Scientist: The starting design is a nanobody against an HTH hxlR-type domain-containing protein from Lentilactobacillus senioris.

The target sequence is: MAVHDVNFSTYVGLEIIADKWNALILTQLTSEFIPFMELRTAIRGISTFNFLLKLEQLEELNLVASNTDYEYRLTANGQQIQRILAHIETLGRQALNHLATEVN

The nanobody sequence is: QVKLEESGGGLVQAGGSLRLSCAASGRTFSIRVDGWFRQTPGKERELVAAIFIRLNLPHYADSVKGRFTISRDNAKSTVYLQMNSLKPEDTAVYYCAARLKGETEFYWGPGTQVTVSS

Here is the predicted structure of the unmutated complex.
């Protein structure tokens, strides 16, 4: 079967994980609520405003949940994406190690 | 799918106050972030204040903290900016902005001039 394009669902998933800030936020969270300030201090190089925009977007996608005390956690879907990101990191690390040994 | 209209701009002396309003029409129930940005000639538009509606969470630029207050009338889909202790440096065109659920870009109003004389 010929495949000419990535289906829409796969495209959406790729857009989520390709965003550096989404990936960083999703890897820092757990299934337990943590305060915004704890999450904020773990991630540098983004303004607080843009960080809040990312969190809002992740909640809209049902990957992150929040409460009225400004604490954040992963949803079940968020945990699945986090596991995928962990696997991607492992494979990326293996690829980089392979390149380093071939150069040497 | 959202139209924004600012009002309340004008000329005021330093130390004075102004209250800006922004009425939204269209898909107003989908608005998740409302805010105010400002721009002076030759510079990029900068954040002044925003409100994350679901959490009722305001956020302010450092330059306006303690002087400006953002608020929202959710029933009217209208966001306000109370600007107190105005300084000549606050002179700019002020733009209302809104971001809808599921979208990444802001919708913008046409802007309203605020001029603070010394």
């Amino acid at each position: 079967m010929a495949v000419h394009d990535v289906n829409f669902s796969t495209y959406v998933g790729l857009e989520i994980i390709a965003d550096k800030w989404n990936a960083l936020i999703l890897t820092q969270l757990t299934s337990e609520f943590i305060p915004f300030m704890e999450l904020r201090t773990a991630i540098r190089g983004i303004s607080t405003f843009n960080f809040l925009l990312k969190l809002e977007q992740l909640e809209e996608l049902n990957l992150v949940a929040s409460n009225t005390d400004y604490e954040y956690r992963l949803t079940a879907n968020g945990q699945q994406i986090q596991r995928i990101l962990a696997h991607i990191e492992t494979l990326g690390r293996q690829a980089l190690n392979h390149l380093a040994t071939e150069v040497n | 799918q959202v139209k924004l209209e600012e009002s309340g701009g004008g000329l005021v002396q330093a130390g004075g106050s102004l209250r800006l309003s922004c009425a939204a029409s269209g898909r107003t129930f989908s608005i998740r972030v409302d805010g105010w940005f400002r721009q002076t000639p030759g510079k990029e538009r900068e954040l002044v204040a925003a409100i994350f509606i679901r959490l009722n969470l305001p956020h302010y630029a450092d330059s306006v903290k303690g002087r400006f207050t953002i608020s929202r009338d959710n029933a009217k889909s209208t966001v306000y900016l109370q600007m107190n202790s105005l300084k000549p440096e606050d002179t700019a065109v002020y733009y209302c902005a809104a971001r809808l659920k599921g979208e990444t870009e802001f919708y913008w109003g046409p802007g309203t001039q605020v001029t603070v004389s010394s």

How does it sit?

Colleague: Numbering runs sequentially along each chain, not by an antibody scheme. The binder's F37, L47, A50, F52, H59 and F106 gather around the target's helical F49, while V33, F52 and F106 cover its L53. The binder's CDR2 leucines, L55 and L57, lean on the target's strand residue Y70. Along an acidic stretch of target helix, the binder's R32 touches E56, R54 pairs with E59, and R99, K101 and G102 meet E60.

These structures, and every verdict on whether binding rises, falls or holds, are computed rather than measured. The starting design is the reference until a variant beats it.

Scientist: Does binding get worse or better with L55R and R99L together?

Colleague: Worse, most likely. In CDR2, R55 keeps the leucine's contact with the target's Y70 and adds hydrogen bonds to S66 and the N67 backbone. In CDR3, however, R99 gives up its salt bridge to E60 and its packing on Q57, and the leucine only grazes L53. That loss may outweigh the gain, though the two mutations aren't separated.

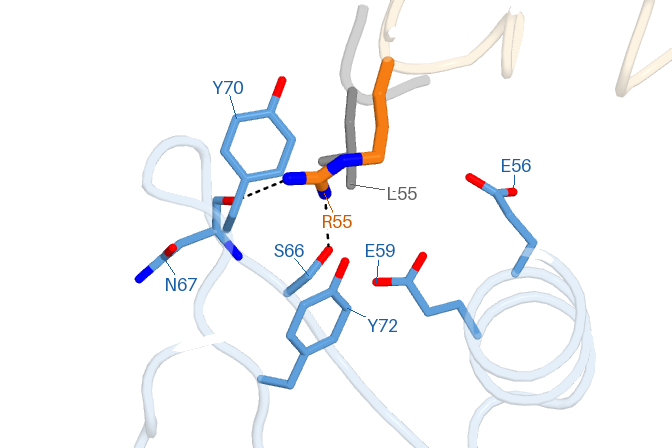
L55R near the target's S66, N67 and Y70, with the old side chain gray, the new one orange and target residues blue. Each close-up shows one of several predicted models, with close polar atoms joined by dashes; the text follows the consensus of the predictions, so the two can differ.

Scientist: What's your best estimate for L55Y: does it strengthen, weaken or preserve binding?

Colleague: Weakens it greatly, by this estimate. The leucine rests on the target's Y70, but with tyrosine no reliable pose emerges. A rigid ring may be awkward in that space.

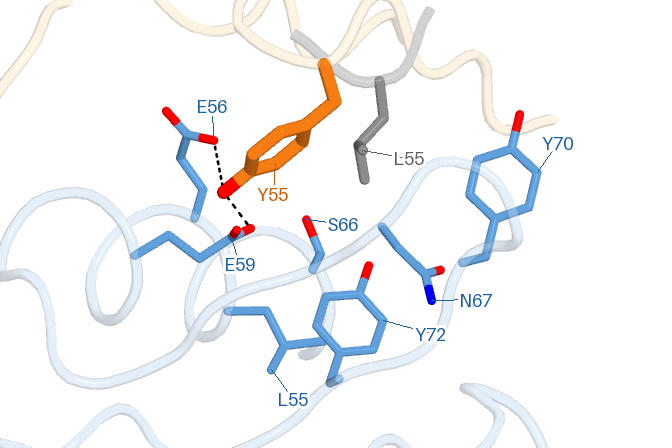
L55Y with the target's E56, E59, S66 and Y70.

Scientist: R54D with F106Y: good idea or bad idea?

Colleague: Bad idea; predicted binding drops sharply, and the placement is uncertain. Aspartate replaces the partner of the target's E59 with a like charge, while CDR3's F106 gains a hydroxyl beside the greasy F49 and L53. Either could hurt.

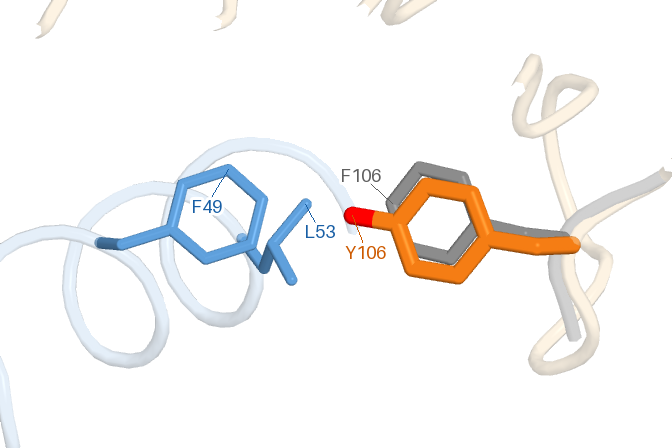
F106Y laid onto the reference pose, beside the target's F49 and L53.

Scientist: Is binding worse or better with L55E and L57M?

Colleague: Much worse, most likely, with no dependable structure. Both leucines pack on the target's Y70, and L57 also on L52. Methionine stays hydrophobic, so I suspect the glutamate, which brings negative charge toward the target's E56 and E59.

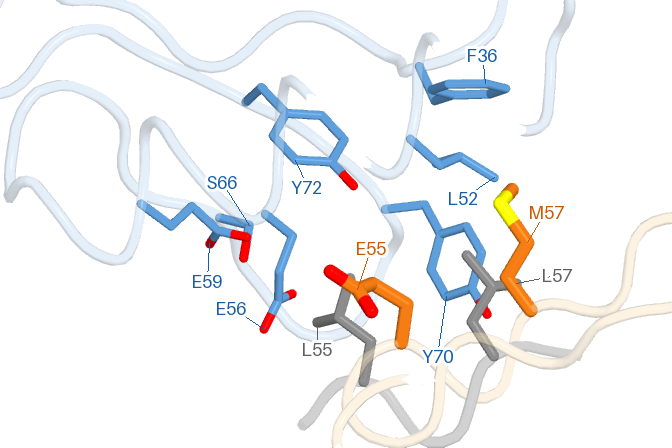
L55E and L57M with the target's L52, E56, E59 and Y70.

Scientist: Would you estimate that A50L plus F52Y strengthens, weakens or preserves it?

Colleague: Weakens it severely, by this estimate. In CDR2, the small A50 touches the target's F49, and F52 spans F49, L52 and L53. The variant can't be placed with confidence, perhaps because this patch has no room for extra bulk or a hydroxyl.

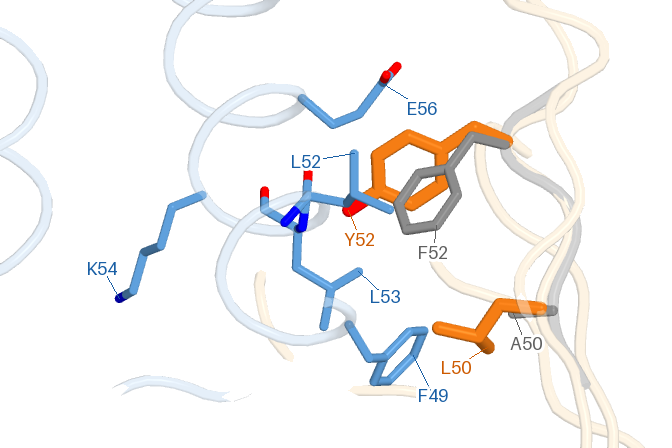
A50L and F52Y laid onto the reference pose, near the target's F49, L52 and L53.

Scientist: Is F52I with R99S a good idea?

Colleague: A bad one; expected affinity plunges, and no clear pose remains. Isoleucine probably covers less of the target's hydrophobic patch than the ring does, and serine can't form a salt bridge with E60. The blame can't be divided.

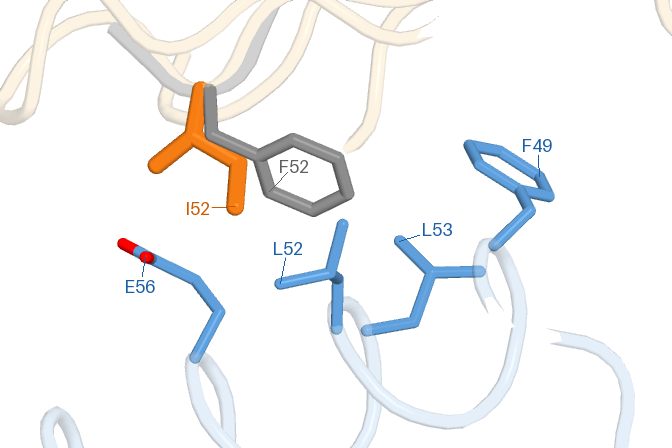
F52I laid onto the reference pose, near the target's F49, L52 and L53.

Scientist: Do R99L and T104F make binding worse or better?

Colleague: Far worse, most likely, and the new contacts are uncertain. CDR3's T104 only brushes the target's Q57, and phenylalanine evidently doesn't make up for losing the arginine that pairs with E60. It may do harm of its own.

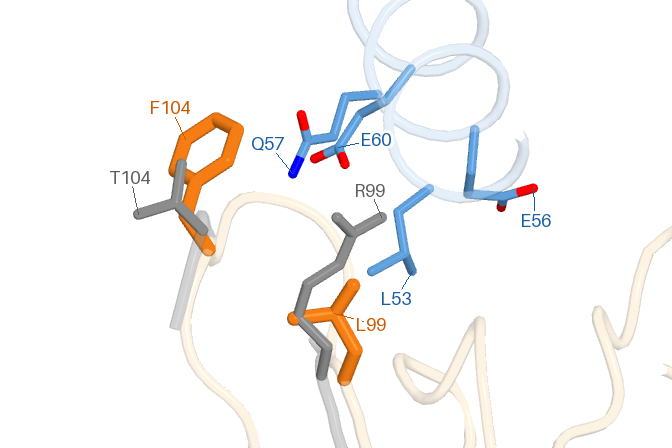
R99L and T104F with the target's Q57 and E60.

Scientist: What's your estimate for G102R alone?

Colleague: A large weakening, with no trustworthy model of the complex. G102 hydrogen-bonds to the target's E60 through its backbone. A positive charge sounds suitable there, but the loop may need glycine's flexibility or small size to make that bond.

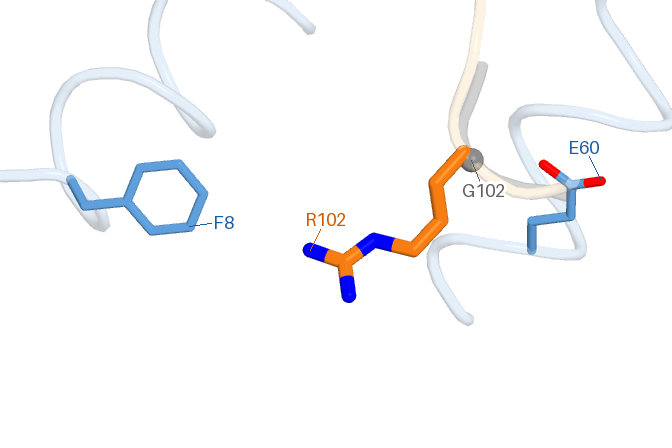
G102R with the target's F8 and E60.

Scientist: R32Y with R99L: good or bad for binding?

Colleague: Bad; predicted binding falls steeply, and the docking is unresolved. CDR1's R32 lies against the target's E56, and R99 bridges to E60. Removing both positive charges plausibly leaves that acidic stretch poorly matched.

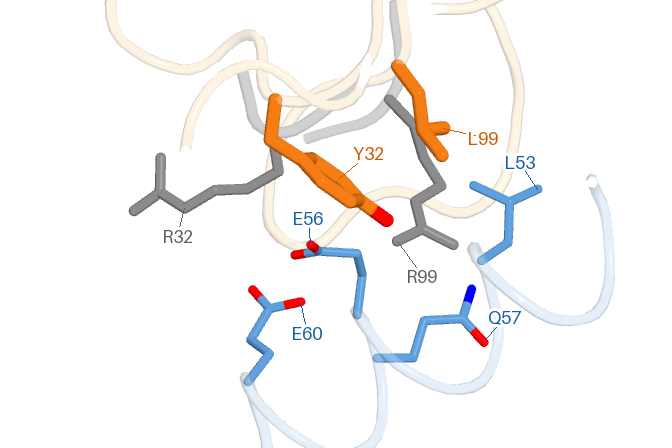
R32Y and R99L with the target's E56, Q57 and E60.

Scientist: Is it worse or better with just R99N?

Colleague: Much worse, most likely, with no settled pose. This isolates position 99. Asparagine is polar but short and neutral, which suggests that the target's E60 calls for arginine's charge and reach.

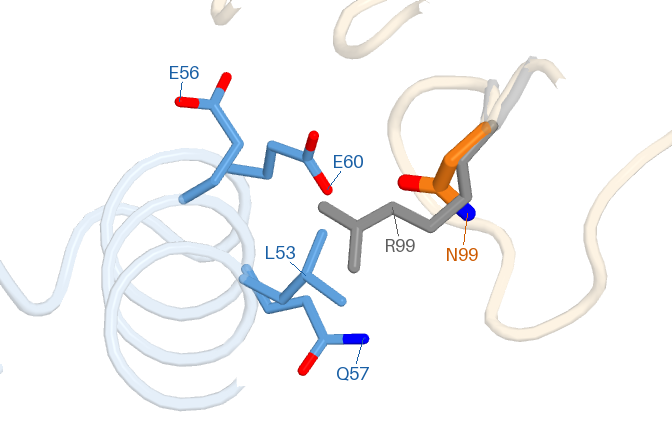
R99N laid onto the reference pose, near the target's Q57 and E60.

Scientist: And does R32S strengthen, weaken or preserve binding?

Colleague: Weakens it, by this estimate, though less drastically. The pose is again doubtful. R32 packs on the target's E56 without a salt bridge, so serine may be giving up both contact area and a helpful nearby charge.

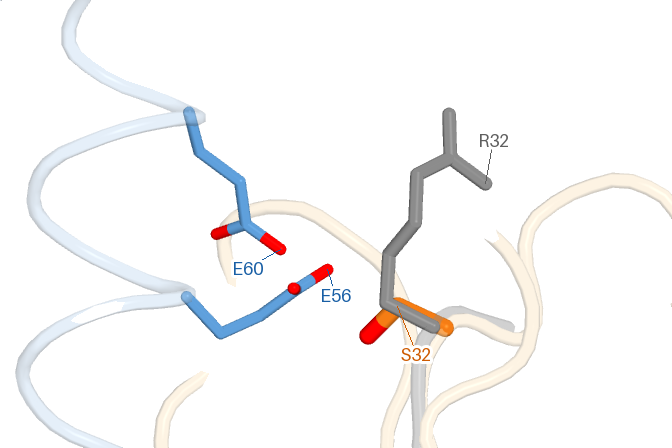
R32S with the target's E56 and E60.

Scientist: Good idea or bad, L57I with E103N?

Colleague: Bad; modelled affinity drops a long way, without a credible pose. L57 packs on the target's L52 and Y70, whereas CDR3's E103 hardly reaches Q57. Isoleucine's different branching might spoil the fit, but the old contacts don't explain so large a loss.

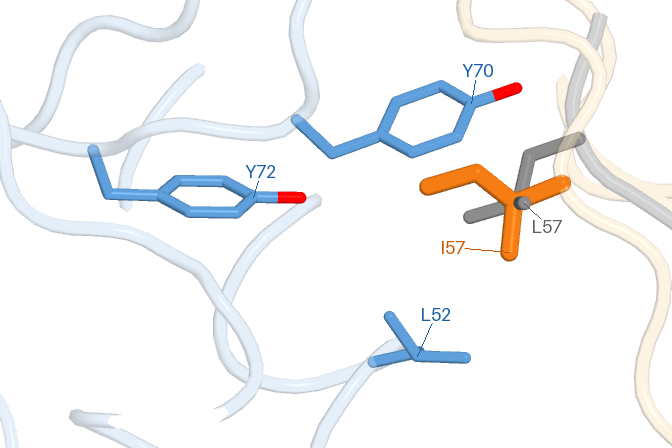
L57I with the target's L52, Y70 and Y72.

Scientist: Does H59L make binding worse or better?

Colleague: Most likely neither. At this CDR2 position, leucine packs on the target's T48, F49 and L52 just as histidine does, so filling the space seems to be what counts. Elsewhere, the binder's R99 gains a salt bridge to E56 and its L57 leaves Y70. The reference keeps histidine.

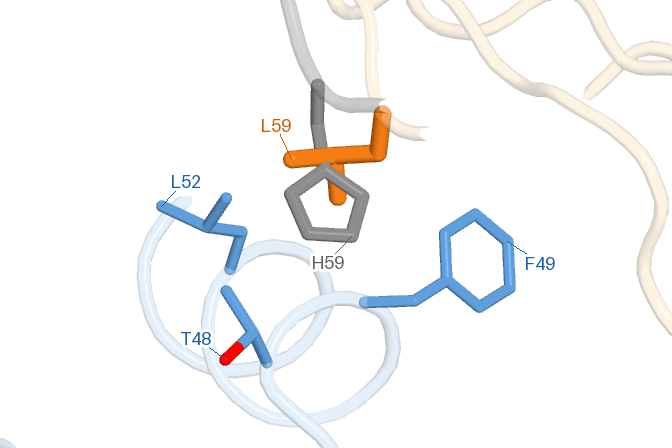
H59L with the target's T48, F49 and L52.

Scientist: What do you estimate for R32K together with L57E?

Colleague: Greatly weakened binding, and no convincing placement. Lysine preserves the charge near the target's E56, but glutamate puts a carboxylate where leucine packs on L52 and Y70. That seems the likelier cause, though it isn't tested alone.

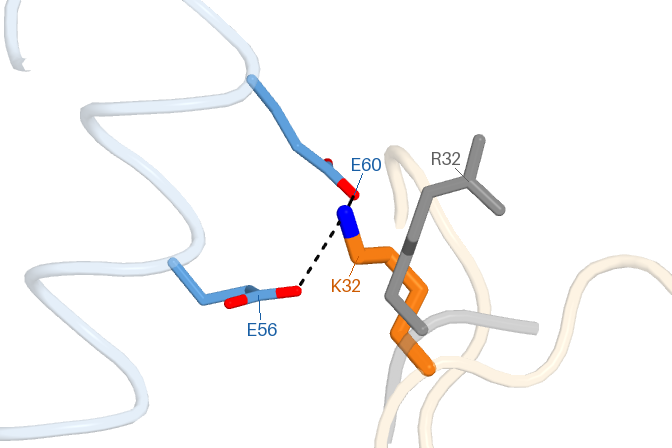
R32K with the target's E56 and E60.

Scientist: D34E with K101L: good idea or bad idea?

Colleague: Good idea; predicted affinity rises. CDR1's position 34 makes no lasting target contact with either residue. In CDR3, leucine packs on the target's E60 as lysine does, so that charge appears dispensable. The binder's V33 also gains contact with F49, which may help, but neither mutation can be credited alone. Both enter the new reference.

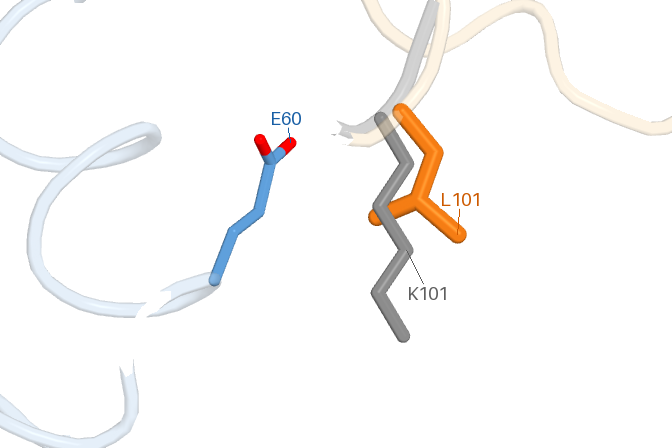
K101L with the target's E60.

Scientist: Against that reference, are A50I and L57I worse or better?

Colleague: Far worse, most likely, with the binder's position uncertain. Isoleucine may crowd the target's F49 where alanine fits, and may reshape the packing on L52 and Y70. Both mutations stay hydrophobic, so shape seems to matter too.

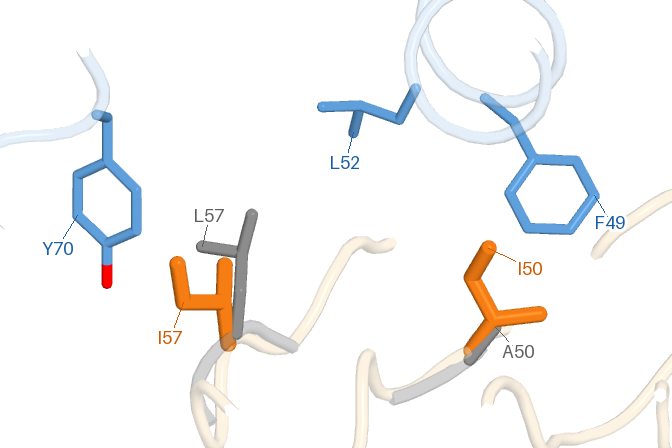
A50I and L57I laid onto the reference pose, near the target's F49, L52 and Y70.

Scientist: Does L55K strengthen, weaken or preserve binding?

Colleague: Strengthens it greatly, by this estimate. Lysine keeps the packing on the target's Y70 and adds salt bridges to E56 and E59. Its hydrocarbon stem apparently does leucine's job while its tip reaches the acids. The binder's R54 loses a hydrogen bond to S66, and its L57 loses contact with L52. Arginine at 55 is also positive, but it bonds to S66 and N67 instead, in a variant that lacks R99. L55K joins the reference.

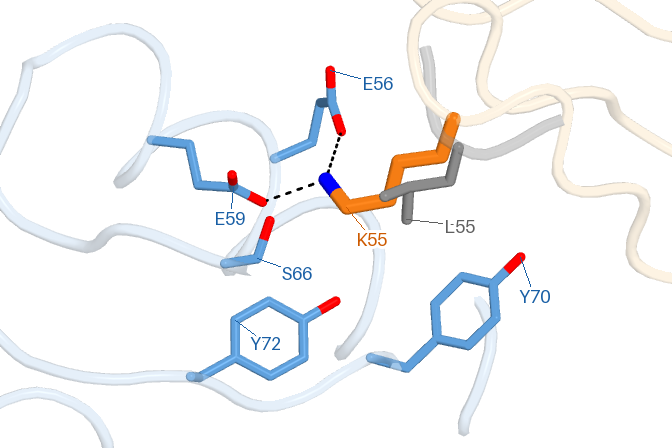
L55K with the target's E56, E59 and Y70.

Scientist: F52W with R54D: good or bad?

Colleague: Bad; expected binding falls heavily, and no firm pose is found. F52 now packs on the target's F49, L52, L53 and E56, where tryptophan may be too big. R54 now bridges to E56, which aspartate would probably repel.

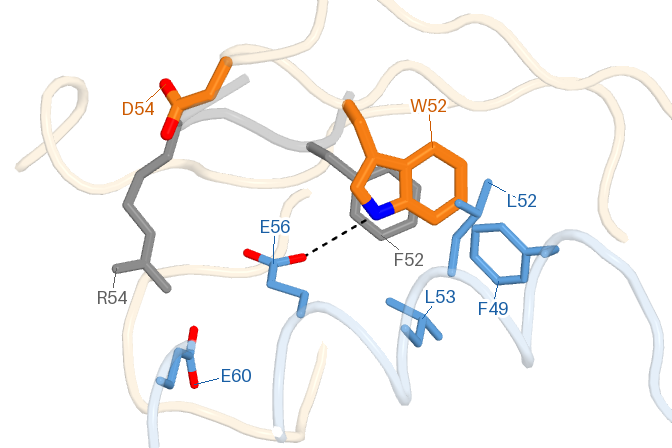
F52W and R54D with the target's F49, L52, L53 and E56.

Scientist: Is binding worse or better with R99D?

Colleague: Much worse, most likely, and the complex can't be modelled reliably. The salt bridge partner of the target's E60 becomes another acid. That fits the other substitutions at 99, which all remove the positive charge and all occur in poorer variants.

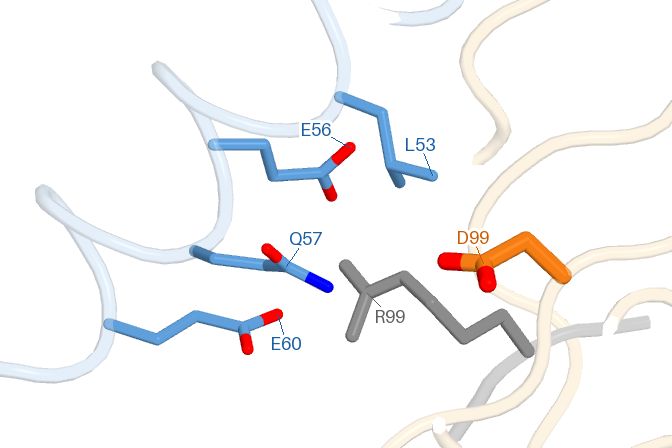
R99D with the target's E56, Q57 and E60.

Scientist: So which design is best overall?

Colleague: The one carrying D34E, L55K and K101L. It is predicted to bind far better than the start, and its interface is modelled with confidence.

Its sequence is: QVKLEESGGGLVQAGGSLRLSCAASGRTFSIRVEGWFRQTPGKERELVAAIFIRKNLPHYADSVKGRFTISRDNAKSTVYLQMNSLKPEDTAVYYCAARLLGETEFYWGPGTQVTVSS

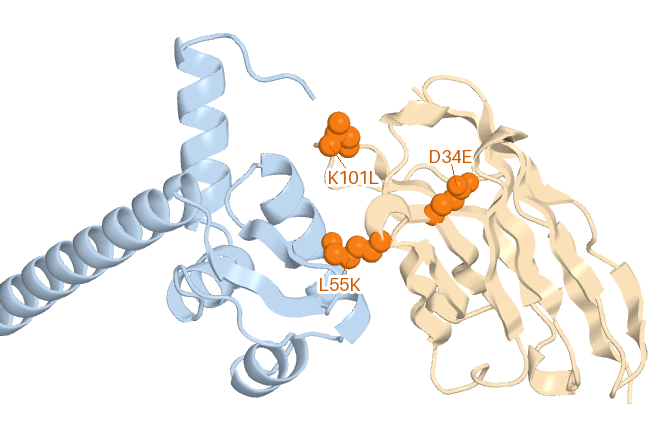
The final complex, with the target pale blue, the binder pale orange and the side chains that differ from the start as orange spheres.

Scientist: What does this target want from a binder?

Colleague: The predictions favor a close hydrophobic fit around the target's F49 and L53, supplied by the binder's V33, F37, L47, F52, F106 and a small A50. Position 59 accepts histidine or leucine, and leucine at 57 suits the target's Y70.

They also favor long, positive side chains facing the target's acids: R54 for E56, R99 for E60, and especially K55, which reaches E56 and E59 while packing on Y70. Position 32 does best as arginine among the variants tried, and 102 as glycine, while 101 can be leucine.

They disfavor acids at binder positions 54, 55, 57 and 99, tyrosine at 55, and reshaping 50, 52 or 57. Of the acids only R99D is tested alone, and the warnings about 50, 52 and 57 also rest on paired mutations.